# Side-chain changes in an antibody Fv modelled against RsfS

The Fv covered a surface of the Prevotellaceae ribosomal silencing factor RsfS made up of β-strands, neighbouring loops and a short helix. All structures and binding outcomes described here were computed, and none was measured.

Target: MEETKQLVDIITEGIQEKKGSGIVIADLRGIEGSIANYFVICQGSSPAQVEAIAESVSDFARKKAGEKPVNVAGLGNDQWVAIDYVDVLVHIFQPETRAFYDLENLWEDAPLTKIADID

Starting design: VH: EVKLVESGGGLVQPGGSLRLSCATSGFKFIGFHMAWVRQPPGKALEWLAFIENPMEGETTDYSASVKGRFTISRDNSQSILYLQMNTLRAEDSATYYCARSPYLSPYYGYWGQGTLVTVSA VL: QVLMTQTPLSLPVSLGDQASISCRSSQSVVNEYGASNLEWYLQKPGQSPKLLIYKAKYRFSGVPDRFSGSGSGTDFTLKISRVEAEDLGVYYCFQNQQTPYTFGGGTKLEIK

Predicted structure:
Amino acid sequence: MEETKQLVDIITEGIQEKKGSGIVIADLRGIEGSIANYFVICQGSSPAQVEAIAESVSDFARKKAGEKPVNVAGLGNDQWVAIDYVDVLVHIFQPETRAFYDLENLWEDAPLTKIADID
Amino acid sequence: EVKLVESGGGLVQPGGSLRLSCATSGFKFIGFHMAWVRQPPGKALEWLAFIENPMEGETTDYSASVKGRFTISRDNSQSILYLQMNTLRAEDSATYYCARSPYLSPYYGYWGQGTLVTVSA
Amino acid sequence: QVLMTQTPLSLPVSLGDQASISCRSSQSVVNEYGASNLEWYLQKPGQSPKLLIYKAKYRFSGVPDRFSGSGSGTDFTLKISRVEAEDLGVYYCFQNQQTPYTFGGGTKLEIK
Repeated sequence: MEETKQLVDIITEGIQEKKGSGIVIADLRGIEGSIANYFVICQGSSPAQVEAIAESVSDFARKKAGEKPVNVAGLGNDQWVAIDYVDVLVHIFQPETRAFYDLENLWEDAPLTKIADID
Repeated sequence: EVKLVESGGGLVQPGGSLRLSCATSGFKFIGFHMAWVRQPPGKALEWLAFIENPMEGETTDYSASVKGRFTISRDNSQSILYLQMNTLRAEDSATYYCARSPYLSPYYGYWGQGTLVTVSA
Repeated sequence: QVLMTQTPLSLPVSLGDQASISCRSSQSVVNEYGASNLEWYLQKPGQSPKLLIYKAKYRFSGVPDRFSGSGSGTDFTLKISRVEAEDLGVYYCFQNQQTPYTFGGGTKLEIK
């Protein structure tokens, strides 16, 4: 699991590189019925920023972790982009869409780690 | 604690209709795609239909064997999946399963126990 | 429609044996990211199917590491390194690259 935690850290760096905000890491390892070990949830203020964050996450994961996704959803619309790294699912939202779906509360008992925004 | 429970199966005459329900609990239903799969007695599994979560627009698709006769739908407020089956035929006799699929990479990790449909005169 | 062909139809084994089950698709099941949309399920007598492997090679939660999946494109293999009594039943491969999604015909793993 150290590789999975390293991937989470690298993804977080990729989000921060494009000034993604509201980064929340949900630890789903103790949750029955969960679909991954971790969610990494963040937001961008516009479709363009959401897409830039998604590109940055993909670049950081490939270059620093040697990881490529097995699937990506939501590109083009950029209201909600999701990137599947099997053990880690990355979710990049516009703020209104994030508030509506409220993914970090889908598993109410999951430990959440909030990463402070960078200026 | 993920739980899926099918109901509504039974004996029905050819040409008849039946509505199956799949009650779900232990997860946030709106975050998932859902599917129906059937198995005639002693035969292989047959995928029937899926419905995507609301984030993907609840789009649907069907196998050729049921398209036009069956309709998949979901009640997100009650966390229930449905299968409306019209114009039933003897070959529709099977155990019907509902299954849960993740939003991003679909696979069926959790299934109900099944409900039996018998189409017979 | 993508045809999924499993071999063998029946695989008699002794407990502790290695078992190998093949699945061939009539066309590629690789997605645009290079992953194969191929799954393996086990159905024990009187039970619902259970997911073993997804994306050709990843074990689902709680699946023992004696199960492994391999292959890509059109040819896939499920291996069981040491068969246990709980592994007996019918194995199905399944593709979800192209609708209609399709199962293989099944392979029955049974005691000699």

Numbering runs sequentially along each chain. Binder residues are marked VH or VL, and unmarked residues belong to RsfS. Each mutant was compared with the baseline, the best design up to that point.

## 1. VH M55→F and VH S105→L

VH M55, in CDR-H2, lay against W80 and Y101, its backbone hydrogen-bonded to Y101. VH S105, in CDR-H3, hydrogen-bonded to D84. The mutant was predicted to bind worse. The phenylalanine added T97 and the leucine met D84 and L89, but both hydrogen bonds disappeared. Placing a hydrocarbon beside the D84 carboxylate may have been costly.

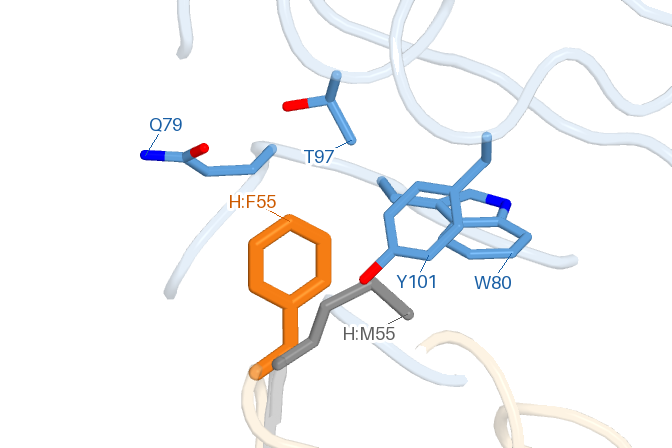
VH M55→F near Q79, W80, T97 and Y101, with the old binder laid onto the new pose (old side chain gray, new orange, target residues blue). Throughout, dashed lines are the polar contacts of just the one model drawn; the text follows the consensus of the predictions, so the two can differ.

## 2. VH M55→L and VH Y103→V

VH M55 bridged W80 and Y101, while VH Y103 in CDR-H3 covered A73, W80 and A82. Changing both was predicted to be damaging. The leucine kept both aromatic neighbours, reached Q79 and moved its backbone bond to N77. The valine only grazed A73, probably being too short to cover the patch.

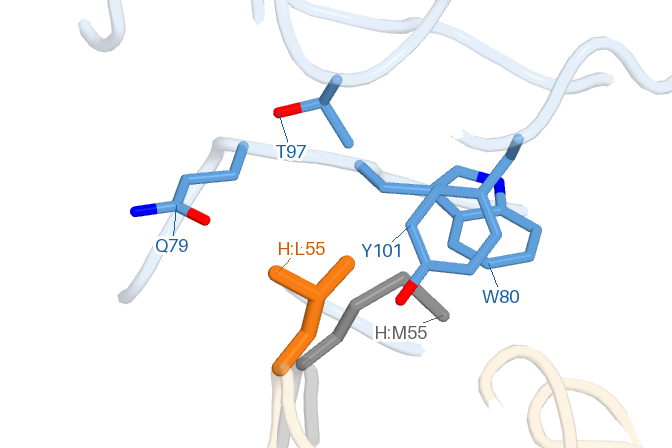
VH M55→L near Q79, W80, T97 and Y101, with the old binder laid onto the new pose.

## 3. VH Y107→W and VL Y54→W

VH Y107 in CDR-H3 only brushed I35, as the framework residue VL Y54 did V86. The pair was predicted to be advantageous, and both changes entered the baseline. VH W107 settled against I35, and VL W54 spanned V70, D84 and V86. The larger rings likely reached nonpolar surface that tyrosine had left poorly covered.

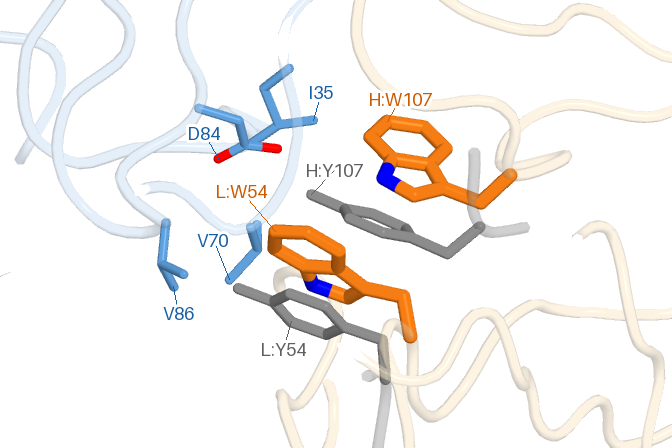
VL Y54→W and VH Y107→W with I35, V70, D84 and V86.

## 4. VH Y103→T and VH L104→R

VH Y103 covered A73, W80 and A82 and now also bonded to the W80 backbone. VH L104 contacted N71, V72 and A82 through D84, with a backbone bond to N71. Predicted binding was far worse. The threonine kept only W80, while the arginine took over the tyrosine's contacts and abandoned N71, suggesting that CDR-H3 had shifted.

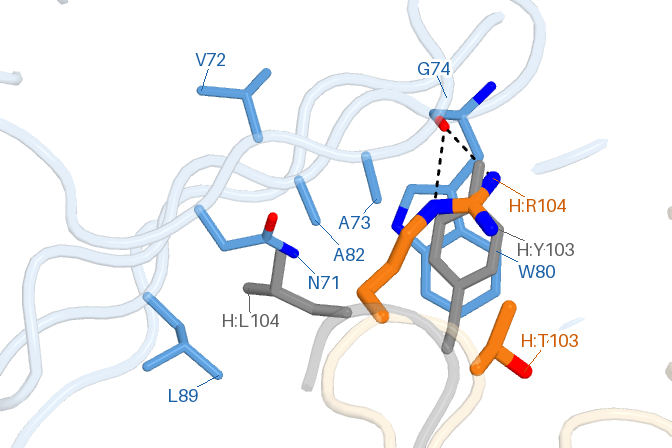
VH L104→R and VH Y103→T with N71, V72, A73, G74, W80, A82 and L89.

## 5. VL A35→G and VL S61→N

VL A35 in CDR-L1 rested on V70. VL S61 in CDR-L2 touched G33 and bonded to the S34 backbone. These changes were predicted to be highly damaging. The asparagine still bonded to S34 but left G33, and the glycine had no lasting contact. Removing the methyl group may have uncovered V70 and loosened the loop.

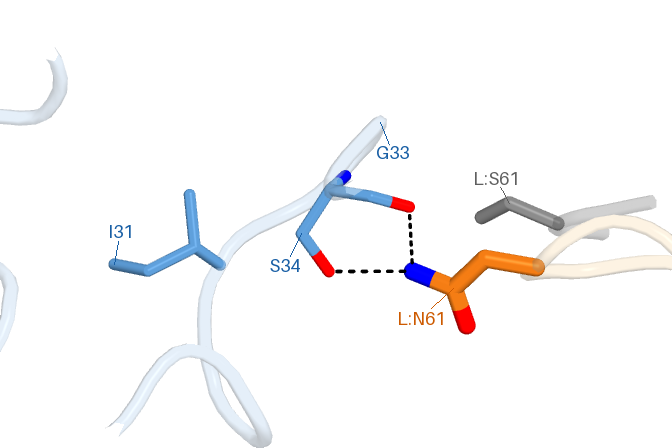
VL S61→N with I31, G33 and S34.

## 6. VL N31→D and VL Y58→F

VL N31 in CDR-L1 hydrogen-bonded to the V70 backbone, and VL Y58 in CDR-L2 lay against V70 and V86. This mutant was predicted to bind much worse. The phenylalanine retained both valines, but the aspartate lost the bond and VL A35 slipped off V70. A plausible cause was that aspartate cannot donate a hydrogen bond to a backbone carbonyl.

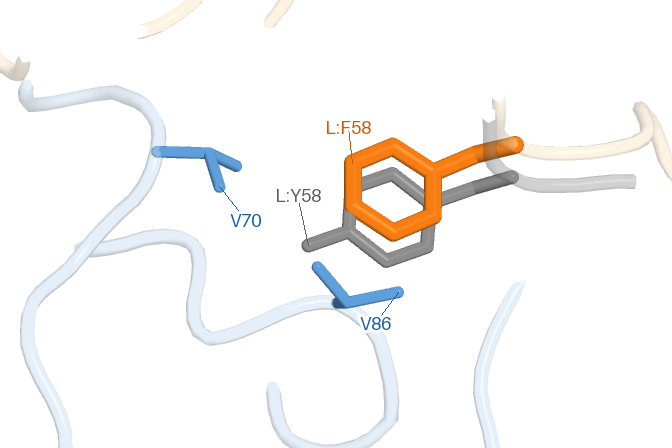
VL Y58→F with V70 and V86.

## 7. VH P106→H and VL Y33→D

VH P106 in CDR-H3 grazed N71, whereas VL Y33 in CDR-L1 stretched from P69 to V72. Much worse binding was predicted. The histidine made no stable contact, the aspartate kept only V70, and VH S105 lost its bond to D84. A short, charged side chain probably covered this stretch poorly, and losing proline may have unsettled CDR-H3.

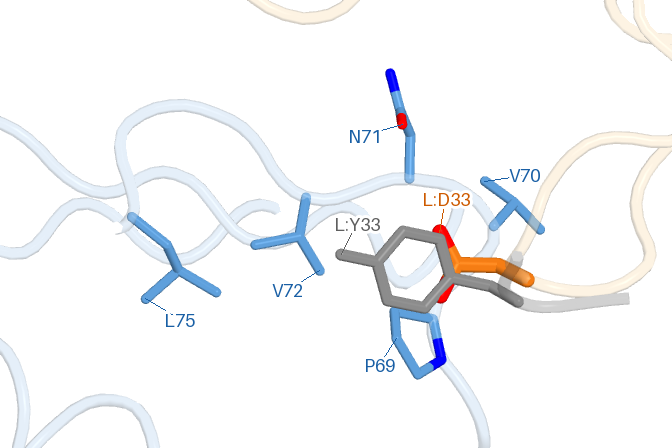
VL Y33→D with P69, V70, N71, V72 and L75.

## 8. VH L104→S and VL N31→L

VH L104 sat between the N71 and D84 strands, and VL N31 bonded to the V70 backbone. The combination was predicted to be severely damaging. The serine kept the backbone bond to N71 and met L89, but shed the other contacts. VL L31 could not replace the amide's bond and VL Y33 left N71, so CDR-L1 may have lost an anchor.

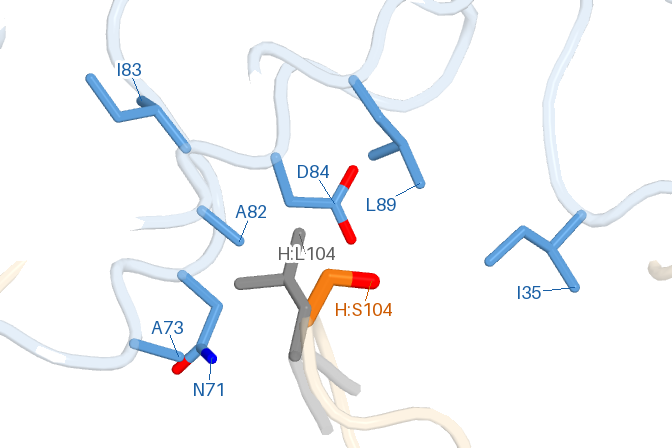
VH L104→S with I35, N71, A73, A82, I83, D84 and L89.

## 9. VH I30→N and VH G31→I

In CDR-H1, VH I30 leaned on the helical residues F100 and Y101, and VH G31 skimmed W80 and Y101. The changes were predicted to be tolerated, with binding about the same, and were not kept. The asparagine largely withdrew, while the new isoleucine met W80, Y101, L103 and L106. Hydrophobic contact gained at one position perhaps offset that lost at the other.

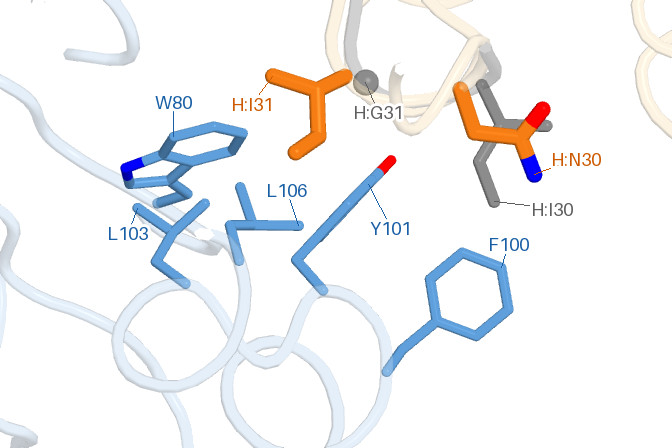
VH G31→I and VH I30→N with W80, F100, Y101, L103 and L106.

## 10. VH L104→V and VL N31→K

VH L104 contacted the N71 and D84 strands, and VL N31 held the V70 backbone. Here the prediction was for worse binding. The valine preserved most contacts, including the bond to N71. The lysine lost the V70 bond and VL Y33 again left N71, suggesting that a long, flexible donor did not substitute for asparagine.

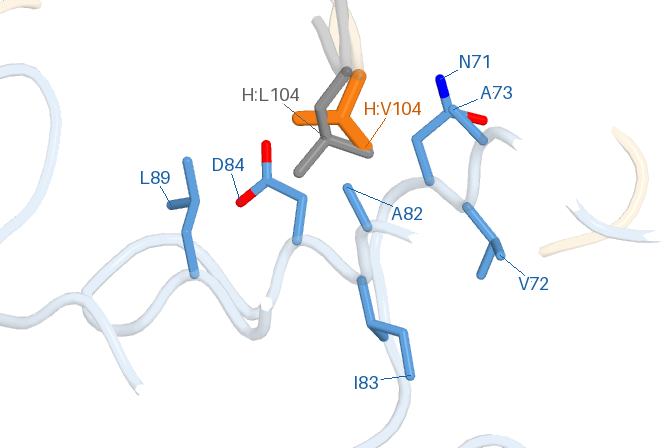
VH L104→V with N71, V72, A73, A82, I83, D84 and L89.

## 11. VH I30→L and VL W54→Y

VH I30 touched F100 and Y101, and VL W54 spanned V70, D84 and V86. The mutant was predicted to bind worse. The leucine kept its neighbours and added a backbone bond to Y101. The restored tyrosine only brushed I35 and V86, and the VH S105 bond to D84 vanished. Together with mutant 3, this pointed to a benefit from tryptophan, although neither isolated it.

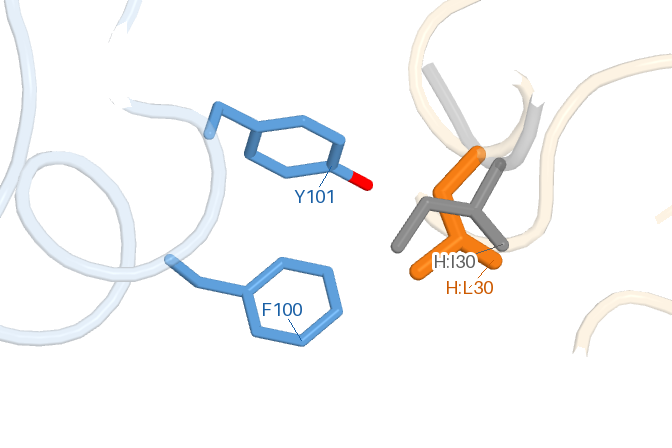
VH I30→L with F100 and Y101.

## 12. VH L104→S and VL S61→A

VH L104 lay across the strands with its backbone bonded to N71, while VL S61 touched G33 and bonded to S34. This mutant was predicted to bind better and became the baseline. The serine retained only the N71 bond and the alanine only G33, so the contacts did not explain the gain. Mutant 8 shared VH L104→S, which made VL N31→L the likelier cause of that earlier loss.

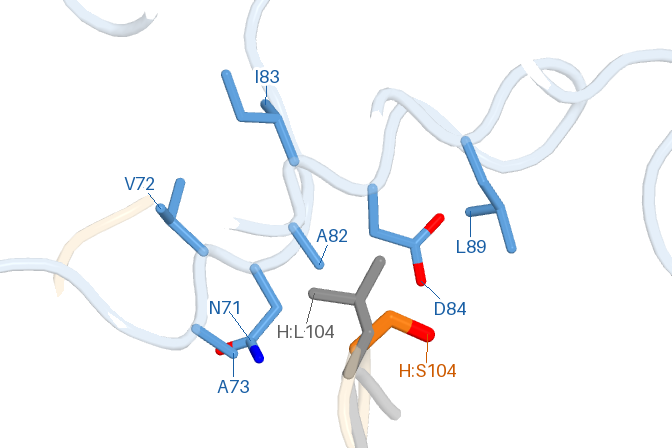
VH L104→S with N71, V72, A73, A82, I83, D84 and L89.

## 13. VL N31→R and VL Y58→D

VL N31 bonded to the V70 backbone, and VL Y58 rested on V86. Replacing them was predicted to be highly damaging. The complex could not be modelled with confidence, leaving the new contacts unknown. Charged residues may have suited neither the backbone site nor the nonpolar valine.

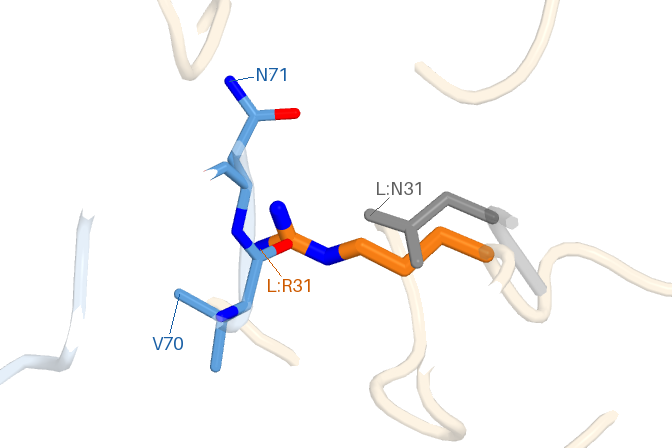
VL N31→R near V70 and N71, with the mutant laid onto the earlier design's pose.

## 14. VH S105→P and VL N31→Y

VH S105 bonded to D84, and VL N31 to the V70 backbone. The pair was predicted to be damaging. Proline, lacking a hydroxyl, lost the D84 bond. The new tyrosine lay against V70 and N71 and bonded to the V72 backbone, but VL Y33 lost V70 and N71. The added ring seemed to displace its neighbour.

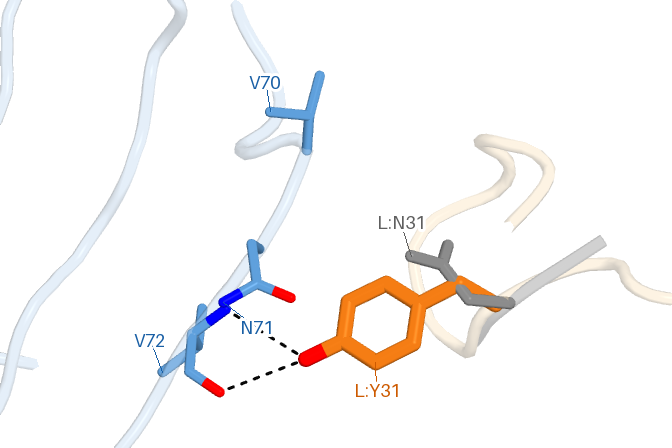
VL N31→Y with V70, N71 and V72.

## 15. VH E56→F and VH Y103→G

VH E56 in CDR-H2 grazed G74. VH Y103 covered A73, W80 and A82 and bonded to the W80 backbone. Binding was predicted to be worse. The phenylalanine reached A73, G74 and W80, while the glycine kept only faint contacts. The new ring apparently could not replace the tyrosine's packing and hydrogen bond.

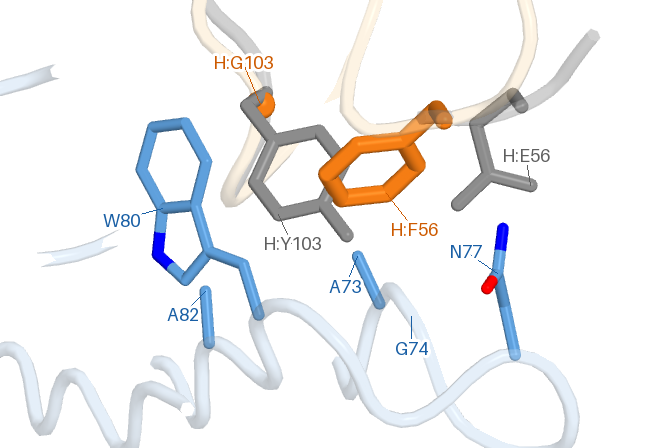
VH Y103→G and VH E56→F with A73, G74, N77, W80 and A82.

## 16. VL G34→D and VL A35→P

In CDR-L1, VL G34 had no persistent contact and VL A35 rested on V70. The mutant was predicted to bind worse. The proline kept V70, the aspartate only brushed K68, and VH M55 lost W80. Local contacts explained little, though both changes may have strained the loop by restricting its backbone.

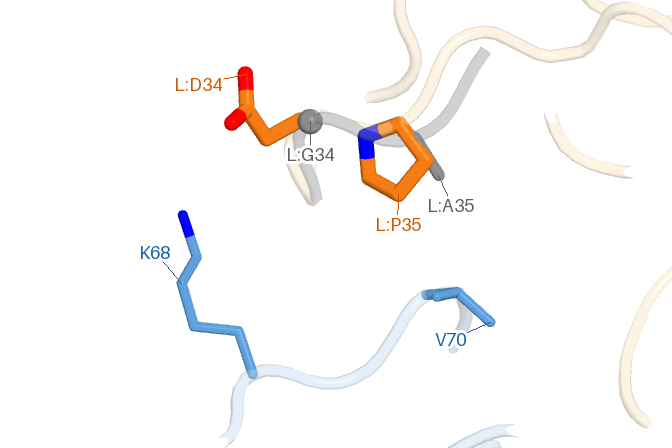
VL A35→P and VL G34→D with K68 and V70.

## The best design

Mutant 12 was the best overall, carrying VH L104→S, VH Y107→W, VL Y54→W and VL S61→A. Its interface was modelled with confidence, and it was predicted to bind better than the starting design.

Final design: VH: EVKLVESGGGLVQPGGSLRLSCATSGFKFIGFHMAWVRQPPGKALEWLAFIENPMEGETTDYSASVKGRFTISRDNSQSILYLQMNTLRAEDSATYYCARSPYSSPWYGYWGQGTLVTVSA VL: QVLMTQTPLSLPVSLGDQASISCRSSQSVVNEYGASNLEWYLQKPGQSPKLLIWKAKYRFAGVPDRFSGSGSGTDFTLKISRVEAEDLGVYYCFQNQQTPYTFGGGTKLEIK

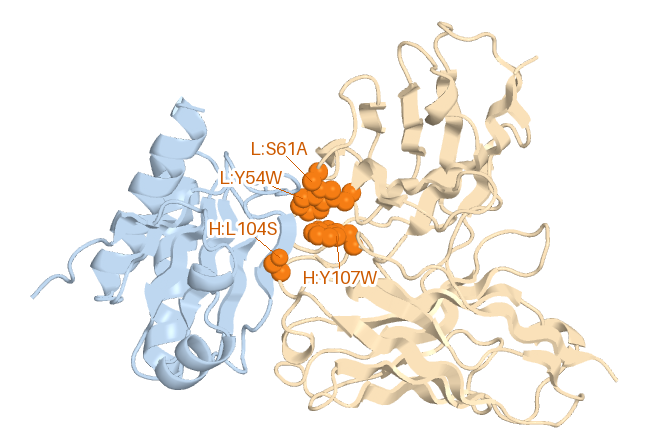
The final complex, with the target pale blue, the binder pale orange and side chains that differ from the start as orange spheres.

## What the predictions favored

Because changes came in pairs, these preferences are inferences. The predictions favored broad aromatic cover of exposed nonpolar surface: tryptophan at VH 107 against I35, tryptophan at VL 54 across V70 and V86, tyrosine at VH 103 over A73, W80 and A82, and tyrosine at VL 33 along P69 to V72. VH M55 and a hydrophobic residue in CDR-H1 covered the region around W80 and Y101.

Small, neutral polar residues suited the hydrogen-bonding sites, with VL N31 at the V70 backbone and VH S105 at D84. At VH 104, serine sufficed alongside VL A61, keeping the backbone bond to N71. Alanine at VL 35 suited V70.

The predictions argued against replacing VL N31 or VH S105, shrinking VH Y103, placing charge at VL 33, VL 58 or VH 104, and altering VL G34 or VL A35. Extra contacts alone did not ensure better predicted binding.